The binder covers a largely helical surface of its target, an HTH LytTR-type domain-containing protein. This surface takes in an N-terminal helix with exposed aromatic side chains, a helix near the C-terminus, and loops carrying both basic and acidic residues. All structures and binding outcomes described here are computational predictions, not measurements.

Target sequence: MKYYKEVFKKRIAVKVKRQHRYLEINDIMYVESDKHVLNIHLKDSRVIQTTEKLSELEKTINSKRFIRCYQSYLVNMDYIKDAKTDFILSNDIRIPIRVRGRKEIIERYHKYYSAERMNDHL

Starting binder, an 89-residue minibinder: HPPPHLSPAEKLELLEFFRDRTRRLIRLAAADPDNRAMRRYRRRLIRLLRRIRRAIRRQRHGGRAASSEDIHRIFLALLRLTLAVEAAQ

In silico complex, binder last:
């Protein structure tokens, strides 16, 4: 059981209280920069705090599933259920989309989901 | 070389995991529609998704669980496509 699932996990190291903690990127719902810390919001509602820079964390994640829709937000598109002037996440949290380049950001979200709506089921 | 022994419940759980992973890869491949390789990988992923869904439906409706070899073959197909999509990303 675990053998098959572990092969698909991608883990990253983040600095937490002078130690490294390993996170599976599929568990990250979104990252918020707040003053001098990052709040990494996990799908199970846990929040992991790190002093790393958001731009550096984005590079470490290195996945096009994550979108920098605002200067202080990095969002995993797997958890976006709707897009208006902001993204609405699966837990109903609203994340702003920057005004500059908003159309392109929303188009990227729609392209990400369009394949599943191609007459194969929702 | 032989796949690990799995209970029918574990096989269903794995098939559901593989289904969710396959759907994610389809979305990732679709995000780059001008990439000819990604269009090919997307088509193969859709075929794999249908195979996985049929196996899930069969087991849920009282049919035999997929064999451990079928589980392993689905795993290998998904792994190959995962690596291909990530390399083309």
């Amino acid at each position: 059981m675990k053998y098959y699932k572990e092969v698909f996990k991608k883990r990253i190291a983040v600095k937490v209280k002078r130690q490294h903690r390993y996170l599976e990127i599929n568990d990250i719902m979104y990252v918020e920069s707040d003053k001098h810390v990052l709040n990494i919001h996990l799908k199970d509602s846990r929040v992991i705090q790190t002093t790393e820079k958001l731009s550096e964390l984005e590079k470490t994640i290195n996945s096009k599933r994550f979108i920098r829709c605002y200067q202080s937000y990095l969002v995993n598109m797997d958890y976006i259920k709707d897009a208006k002037t902001d993204f609405i996440l699966s837990n109903d949290i609203r994340i702003p989309i920057r005004v500059r380049g908003r159309k392109e950001i929303i188009e990227r979200y729609h392209k990400y989901y369009s394949a599943e709506r191609m007459n194969d089921h929702l | 070389h032989p796949p690990p022994h799995l209970s029918p419940a574990e096989k269903l759980e794995l098939l559901e995991f593989f289904r969710d992973r396959t759907r994610r890869l389809i979305r990732l491949a679709a995000a780059d529609p001008d990439n000819r390789a990604m269009r090919r990988y997307r088509r193969r992923l859709i075929r794999l998704l249908r195979r996985i869904r049929r196996a899930i439906r069969r087991q849920r409706h009282g049919g035999r669980a997929a064999s451990s070899e079928d589980i392993h073959r689905i795993f290998l197909a998904l792994l190959r496509l995962t690596l291909a999509v990530e390399a083309a990303q």

Each change is made to the binder and compared with the running best, which at first is the starting design.

## Step 1: p.Leu28Tyr

Binder Leu28, in helix 1, rests against the target's loop residues Lys64 and Arg65. For p.Leu28Tyr, predicted binding to the target is lower. The variant cannot be placed reliably, so its contacts are unknown; the ring may be too bulky for this site.

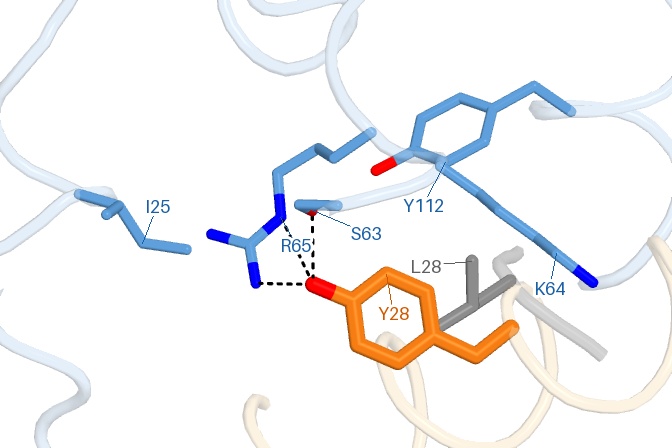
Binder change p.Leu28Tyr, with the old side chain in gray, the new one in orange, and target Ile25, Ser63, Lys64, Arg65 and Tyr112 in blue. Throughout, dashed lines are the polar contacts of just the one model drawn; the description keeps to bonds found in a majority of the models.

## Step 2: p.Leu28Phe

The same leucine, beside target Lys64 and Arg65, now becomes phenylalanine. Given p.Leu28Phe, modelled binding drops. The placement is again uncertain, but a loss without tyrosine's hydroxyl points to the ring itself. Leu28 stays.

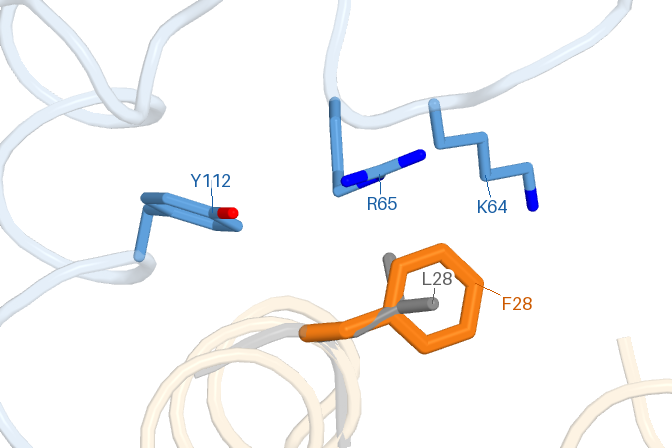
The p.Leu28Phe variant laid onto the earlier design's pose, with target Lys64, Arg65 and Tyr112.

## Step 3: p.Leu79His

Binder Leu79, in helix 3, contacts target Val7 and Phe8. The p.Leu79His change leaves predicted affinity essentially unchanged. Histidine reaches the same residues, which may explain the tolerance, although binder Phe75 loses touch with target Tyr3. The change is not kept.

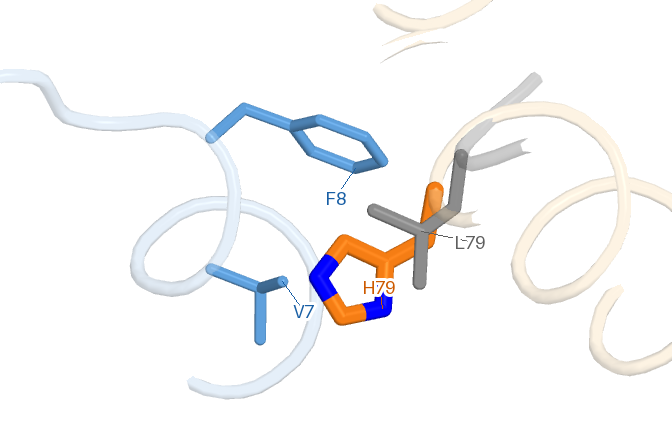
Binder change p.Leu79His with target Val7 and Phe8.

## Step 4: p.Glu10Ser

Binder Glu10, early in helix 1, lies against target Met1. Computed binding strength for the p.Glu10Ser variant seems level with the running best. Serine only grazes Met1, suggesting that this contact contributes little. Elsewhere, binder Ile26 gains target Asn119 and binder Phe75 loses target Tyr3. Glu10 stays.

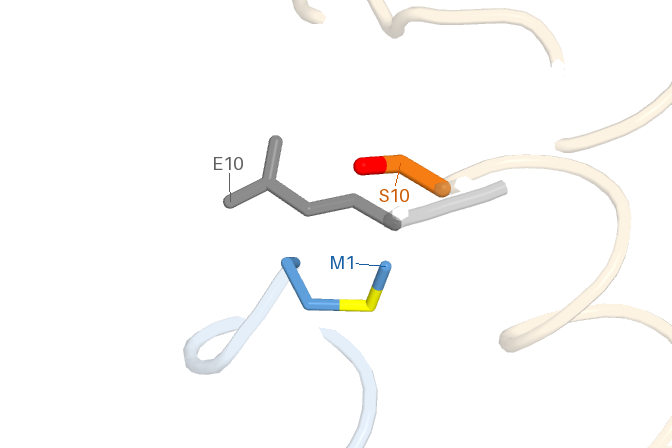
Binder change p.Glu10Ser with target Met1.

## Step 5: p.Phe17Glu

Binder Phe17, in helix 1, covers target Lys5 and Phe8. With p.Phe17Glu in place, predicted binding is about the same as for the running best. Glutamate leaves Phe8 and only brushes Lys5, while binder Glu13 settles against that lysine. Negative charge near Lys5 may offset the lost aromatic contact. Phe17 is retained.

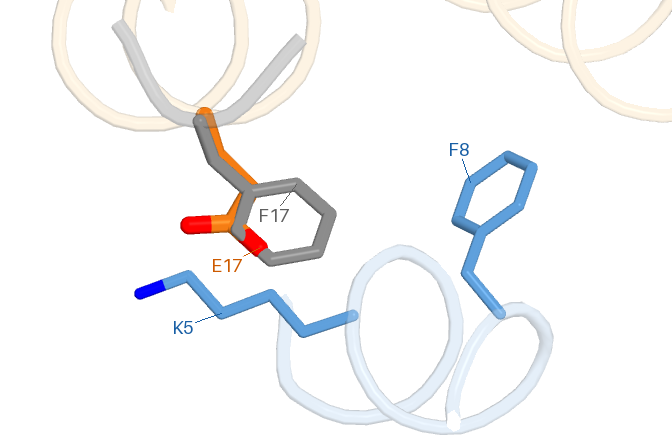
Binder change p.Phe17Glu with target Lys5 and Phe8.

## Step 6: p.Leu78Ile

Binder Leu78, in helix 3, sits against target Phe8. The p.Leu78Ile variant, set against the running best, is predicted to be a weaker binder. Isoleucine still meets Phe8, but binder Thr82 no longer does, and binder Phe75 loses target Tyr3. Branching close to the backbone may disturb how the helix seats, and the change is dropped.

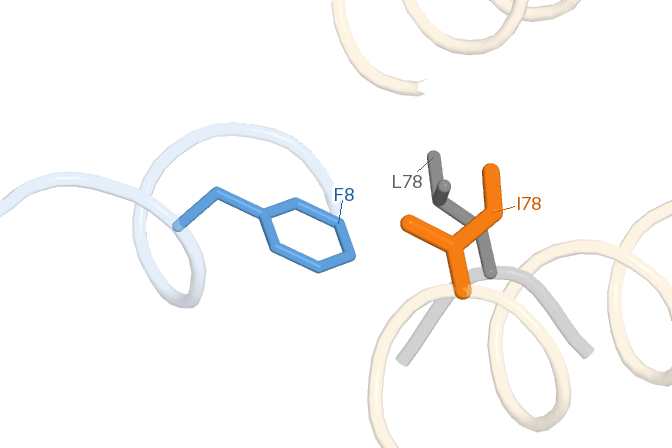
Binder change p.Leu78Ile with target Phe8.

## Step 7: p.Pro3Tyr

Pro3, in the binder's N-terminal loop, makes only glancing contact with target Tyr4. In the model, p.Pro3Tyr raises affinity, and the variant becomes the running best. The new tyrosine has no consistent partner on the target, so the contacts do not explain the gain.

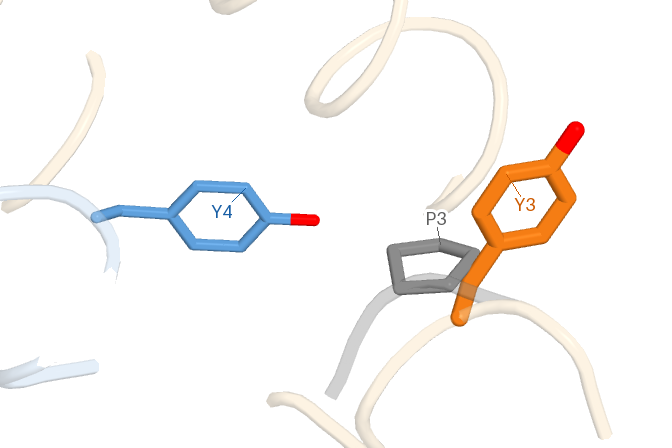
Binder change p.Pro3Tyr with target Tyr4.

## Step 8: p.Arg27Val

Binder Arg27, in helix 1, forms salt bridges with target Asp78 and Glu116 and lies along target Tyr112 and Tyr113. For p.Arg27Val, computed binding is lower. Valine touches target Tyr112, Ala115 and Glu116 but cannot pair with either acid, and binder Arg23 moves its salt bridge from target Glu116 to Asp120. The site probably needs arginine's reach and charge. Arg27 stays.

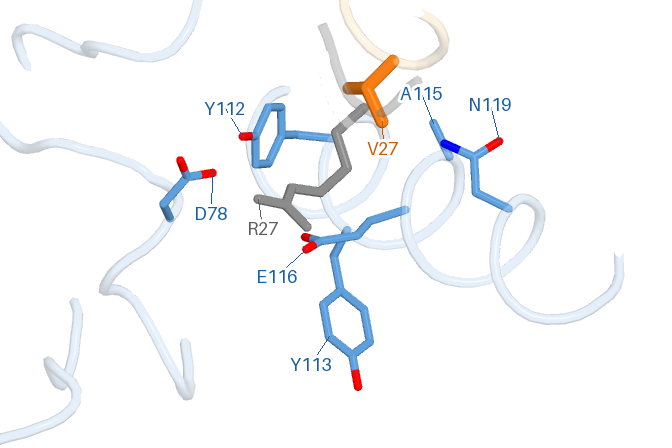
Binder change p.Arg27Val with target Asp78, Tyr112, Tyr113, Ala115, Glu116 and Asn119.

## Step 9: p.Ala31Leu

Binder Ala31, at the end of helix 1, just reaches target Tyr112. Given p.Ala31Leu, predicted binding rises sharply. Leucine nestles among target Lys64, Met77 and Tyr112, probably burying nonpolar surface that alanine leaves open. Binder Pro33 also gains target Lys111, and binder Arg24 moves away from the like-charged target Arg65. The running best now carries p.Pro3Tyr + p.Ala31Leu.

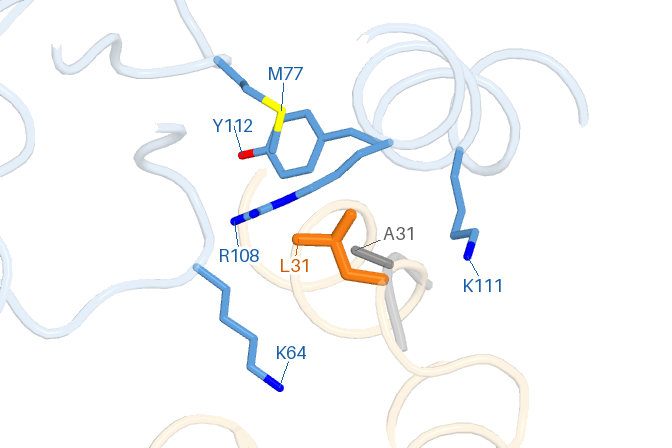
Binder change p.Ala31Leu with target Lys64, Met77, Arg108, Lys111 and Tyr112.

## Step 10: p.Phe17Gln

Binder Phe17, still against target Lys5 and Phe8, now becomes glutamine. Modelled binding strength for the p.Phe17Gln variant is far lower than for the running best. Glutamine keeps Lys5 but loses Phe8, and binder Arg24 returns toward target Arg65. Glutamate also lost Phe8 and was tolerated, perhaps because its charge offers compensation that a neutral amide lacks. The two changes are made in different backgrounds, however, so this reading is tentative. Phe17 stays.

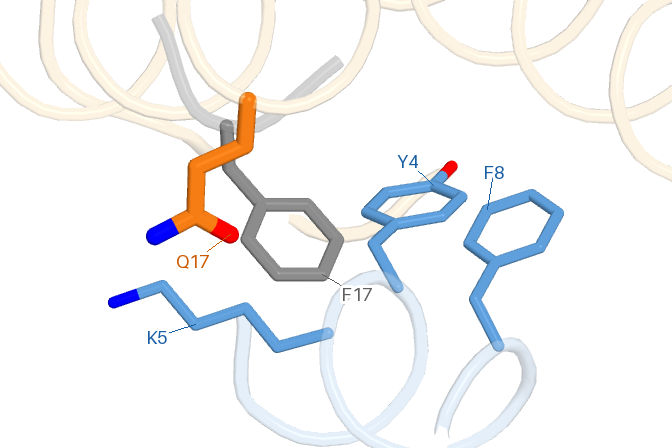
Binder change p.Phe17Gln with target Tyr4, Lys5 and Phe8.

## Step 11: p.Arg21Gln

Binder Arg21, in helix 1, leans on target Phe8 and hydrogen-bonds to its backbone. With p.Arg21Gln in place, binding is predicted to be stronger, and the change joins the running best. Glutamine keeps the Phe8 contact without the hydrogen bond, binder Ile46 loses target Asn119, and binder Arg24 approaches target Arg65. These contacts do not account for the gain, though less positive charge beside a lysine-rich stretch of the target may help.

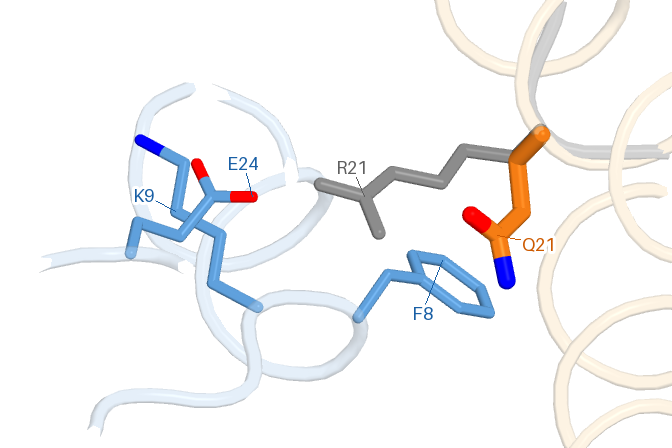
Binder change p.Arg21Gln with target Phe8, Lys9 and Glu24.

## Step 12: p.Leu78Arg

Binder Leu78, next to target Phe8, now becomes arginine. Set against the running best, the p.Leu78Arg variant is a much weaker binder in the prediction. Arginine still touches Phe8, and contacts appear elsewhere, including a salt bridge from binder Arg24 to target Asp78. The cost of a charge in a hydrophobic patch probably outweighs them. Together with the isoleucine result, this suggests that both the shape and the nonpolar character of Leu78 matter, and it is kept.

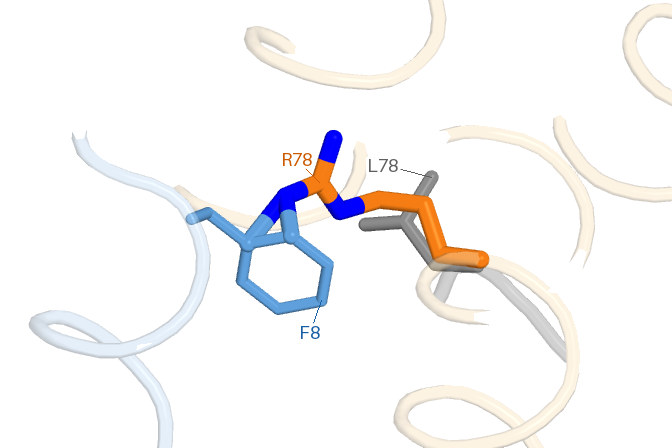
Binder change p.Leu78Arg with target Phe8.

## Step 13: p.Leu31Asp

Binder Leu31 lies among target Lys64, Met77 and Tyr112. For p.Leu31Asp, predicted binding is far lower. Aspartate loses Met77 and Tyr112 and scarcely reaches Lys64, despite their opposite charges. Like alanine, it appears to lack the nonpolar bulk this site favors. Leu31 stays.

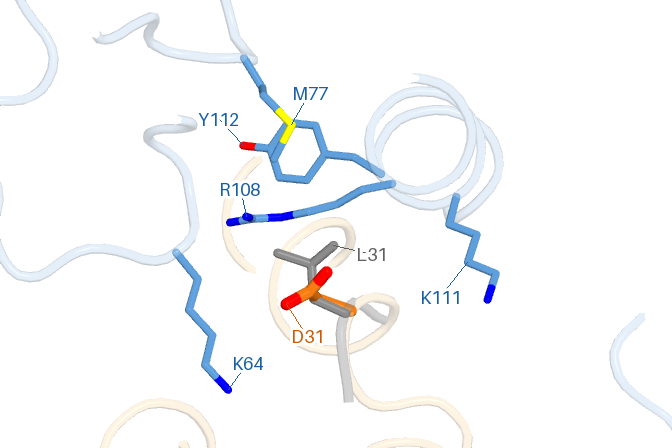
Binder change p.Leu31Asp with target Lys64, Met77, Arg108, Lys111 and Tyr112.

## Step 14: p.Leu28Phe

Phenylalanine is tried again at binder position 28, where leucine now contacts only target Lys64. Given p.Leu28Phe, computed binding drops steeply. The ring meets target Lys64 and Arg65, but binder Arg50 loses target Leu122 and binder Thr82 loses target Phe8. A bulky ring here may shift the binder and loosen distant contacts, which would fit both earlier aromatic variants. Leu28 is retained.

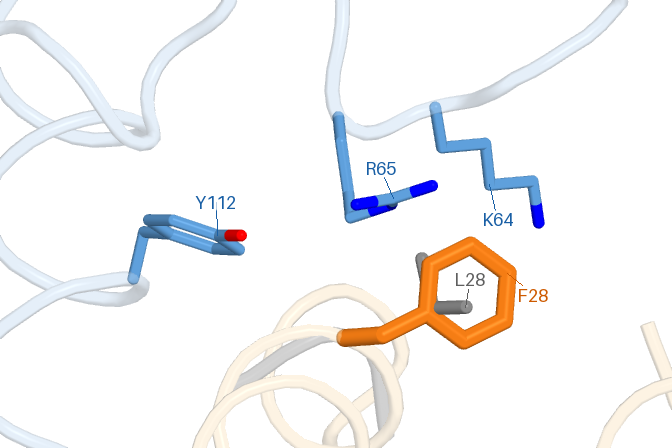
Binder change p.Leu28Phe with target Lys64, Arg65 and Tyr112.

## Step 15: p.Leu83Arg

Binder Leu83, in helix 3, makes no lasting contact with the target. The p.Leu83Arg change leaves expected affinity about where it was. Arginine finds no partner either, so the position probably lies outside the interface. The change is not carried forward.

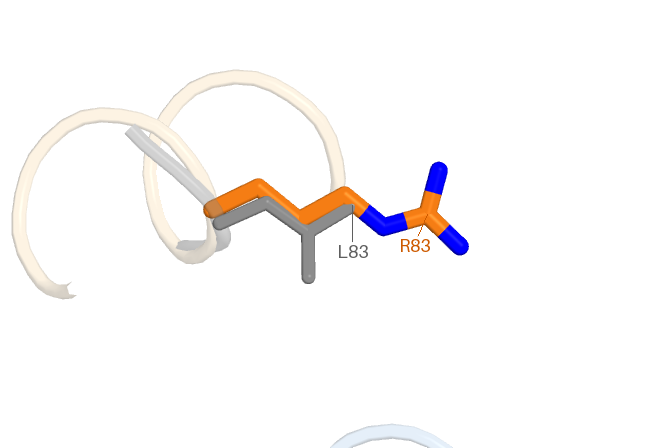
Binder change p.Leu83Arg, with no target residue near enough to be drawn.

## Step 16: p.Phe75Tyr

Binder Phe75, in helix 3, spans target Tyr3, Tyr4, Val7 and Phe8. Predicted binding strength for the p.Phe75Tyr variant seems level with the running best. Tyrosine keeps all of these except target Tyr3, suggesting that the shared ring does the work and the hydroxyl adds little. Phe75 stays.

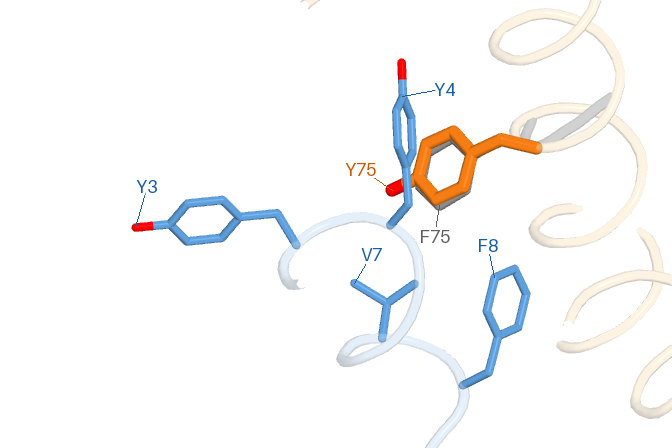
Binder change p.Phe75Tyr with target Tyr3, Tyr4, Val7 and Phe8.

## Final design and target preferences

The best design overall carries p.Pro3Tyr + p.Arg21Gln + p.Ala31Leu and is predicted to bind far better than the starting design, with a confidently modelled interface.

Final sequence: HPYPHLSPAEKLELLEFFRDQTRRLIRLAALDPDNRAMRRYRRRLIRLLRRIRRAIRRQRHGGRAASSEDIHRIFLALLRLTLAVEAAQ

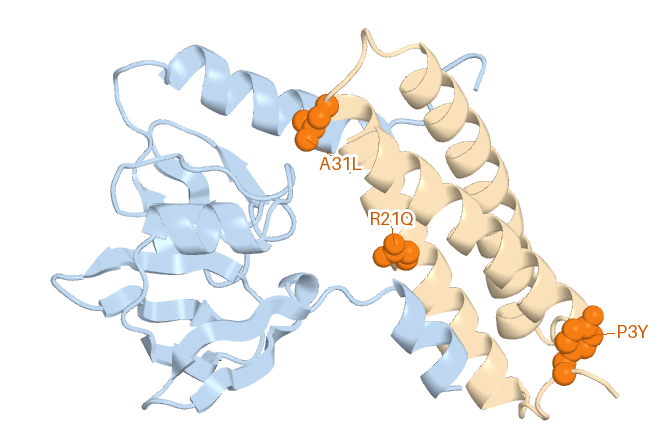
The whole final complex, with the target in pale blue, the binder in pale orange and the side chains that differ from the start as orange spheres.

The predictions favor a binder that holds two patches of this target. On the N-terminal helix, target Tyr4, Val7 and Phe8 are covered by a mostly nonpolar group that includes binder Leu14, Phe17, Phe18, Phe75, Leu78 and Leu79. Binder position 78 prefers leucine to isoleucine or arginine, whereas 75 accepts tyrosine and 79 accepts histidine. Position 17 does well with phenylalanine and tolerates glutamate in the starting background, and position 21 prefers neutral glutamine to arginine.

Where the target's loops meet its C-terminal helix, the predictions favor a sizeable nonpolar side chain, leucine, at binder position 31 against target Met77 and Tyr112. They also favor arginine at binder position 27, bridging target Asp78 and Glu116, and leucine at 28, beside target Lys64. Tyrosine at binder position 3 helps for reasons the contacts leave open. The predictions argue against aromatic rings at binder position 28, alanine or aspartate at 31, valine at 27, glutamine at 17, and positive charge or branching near the backbone at 78.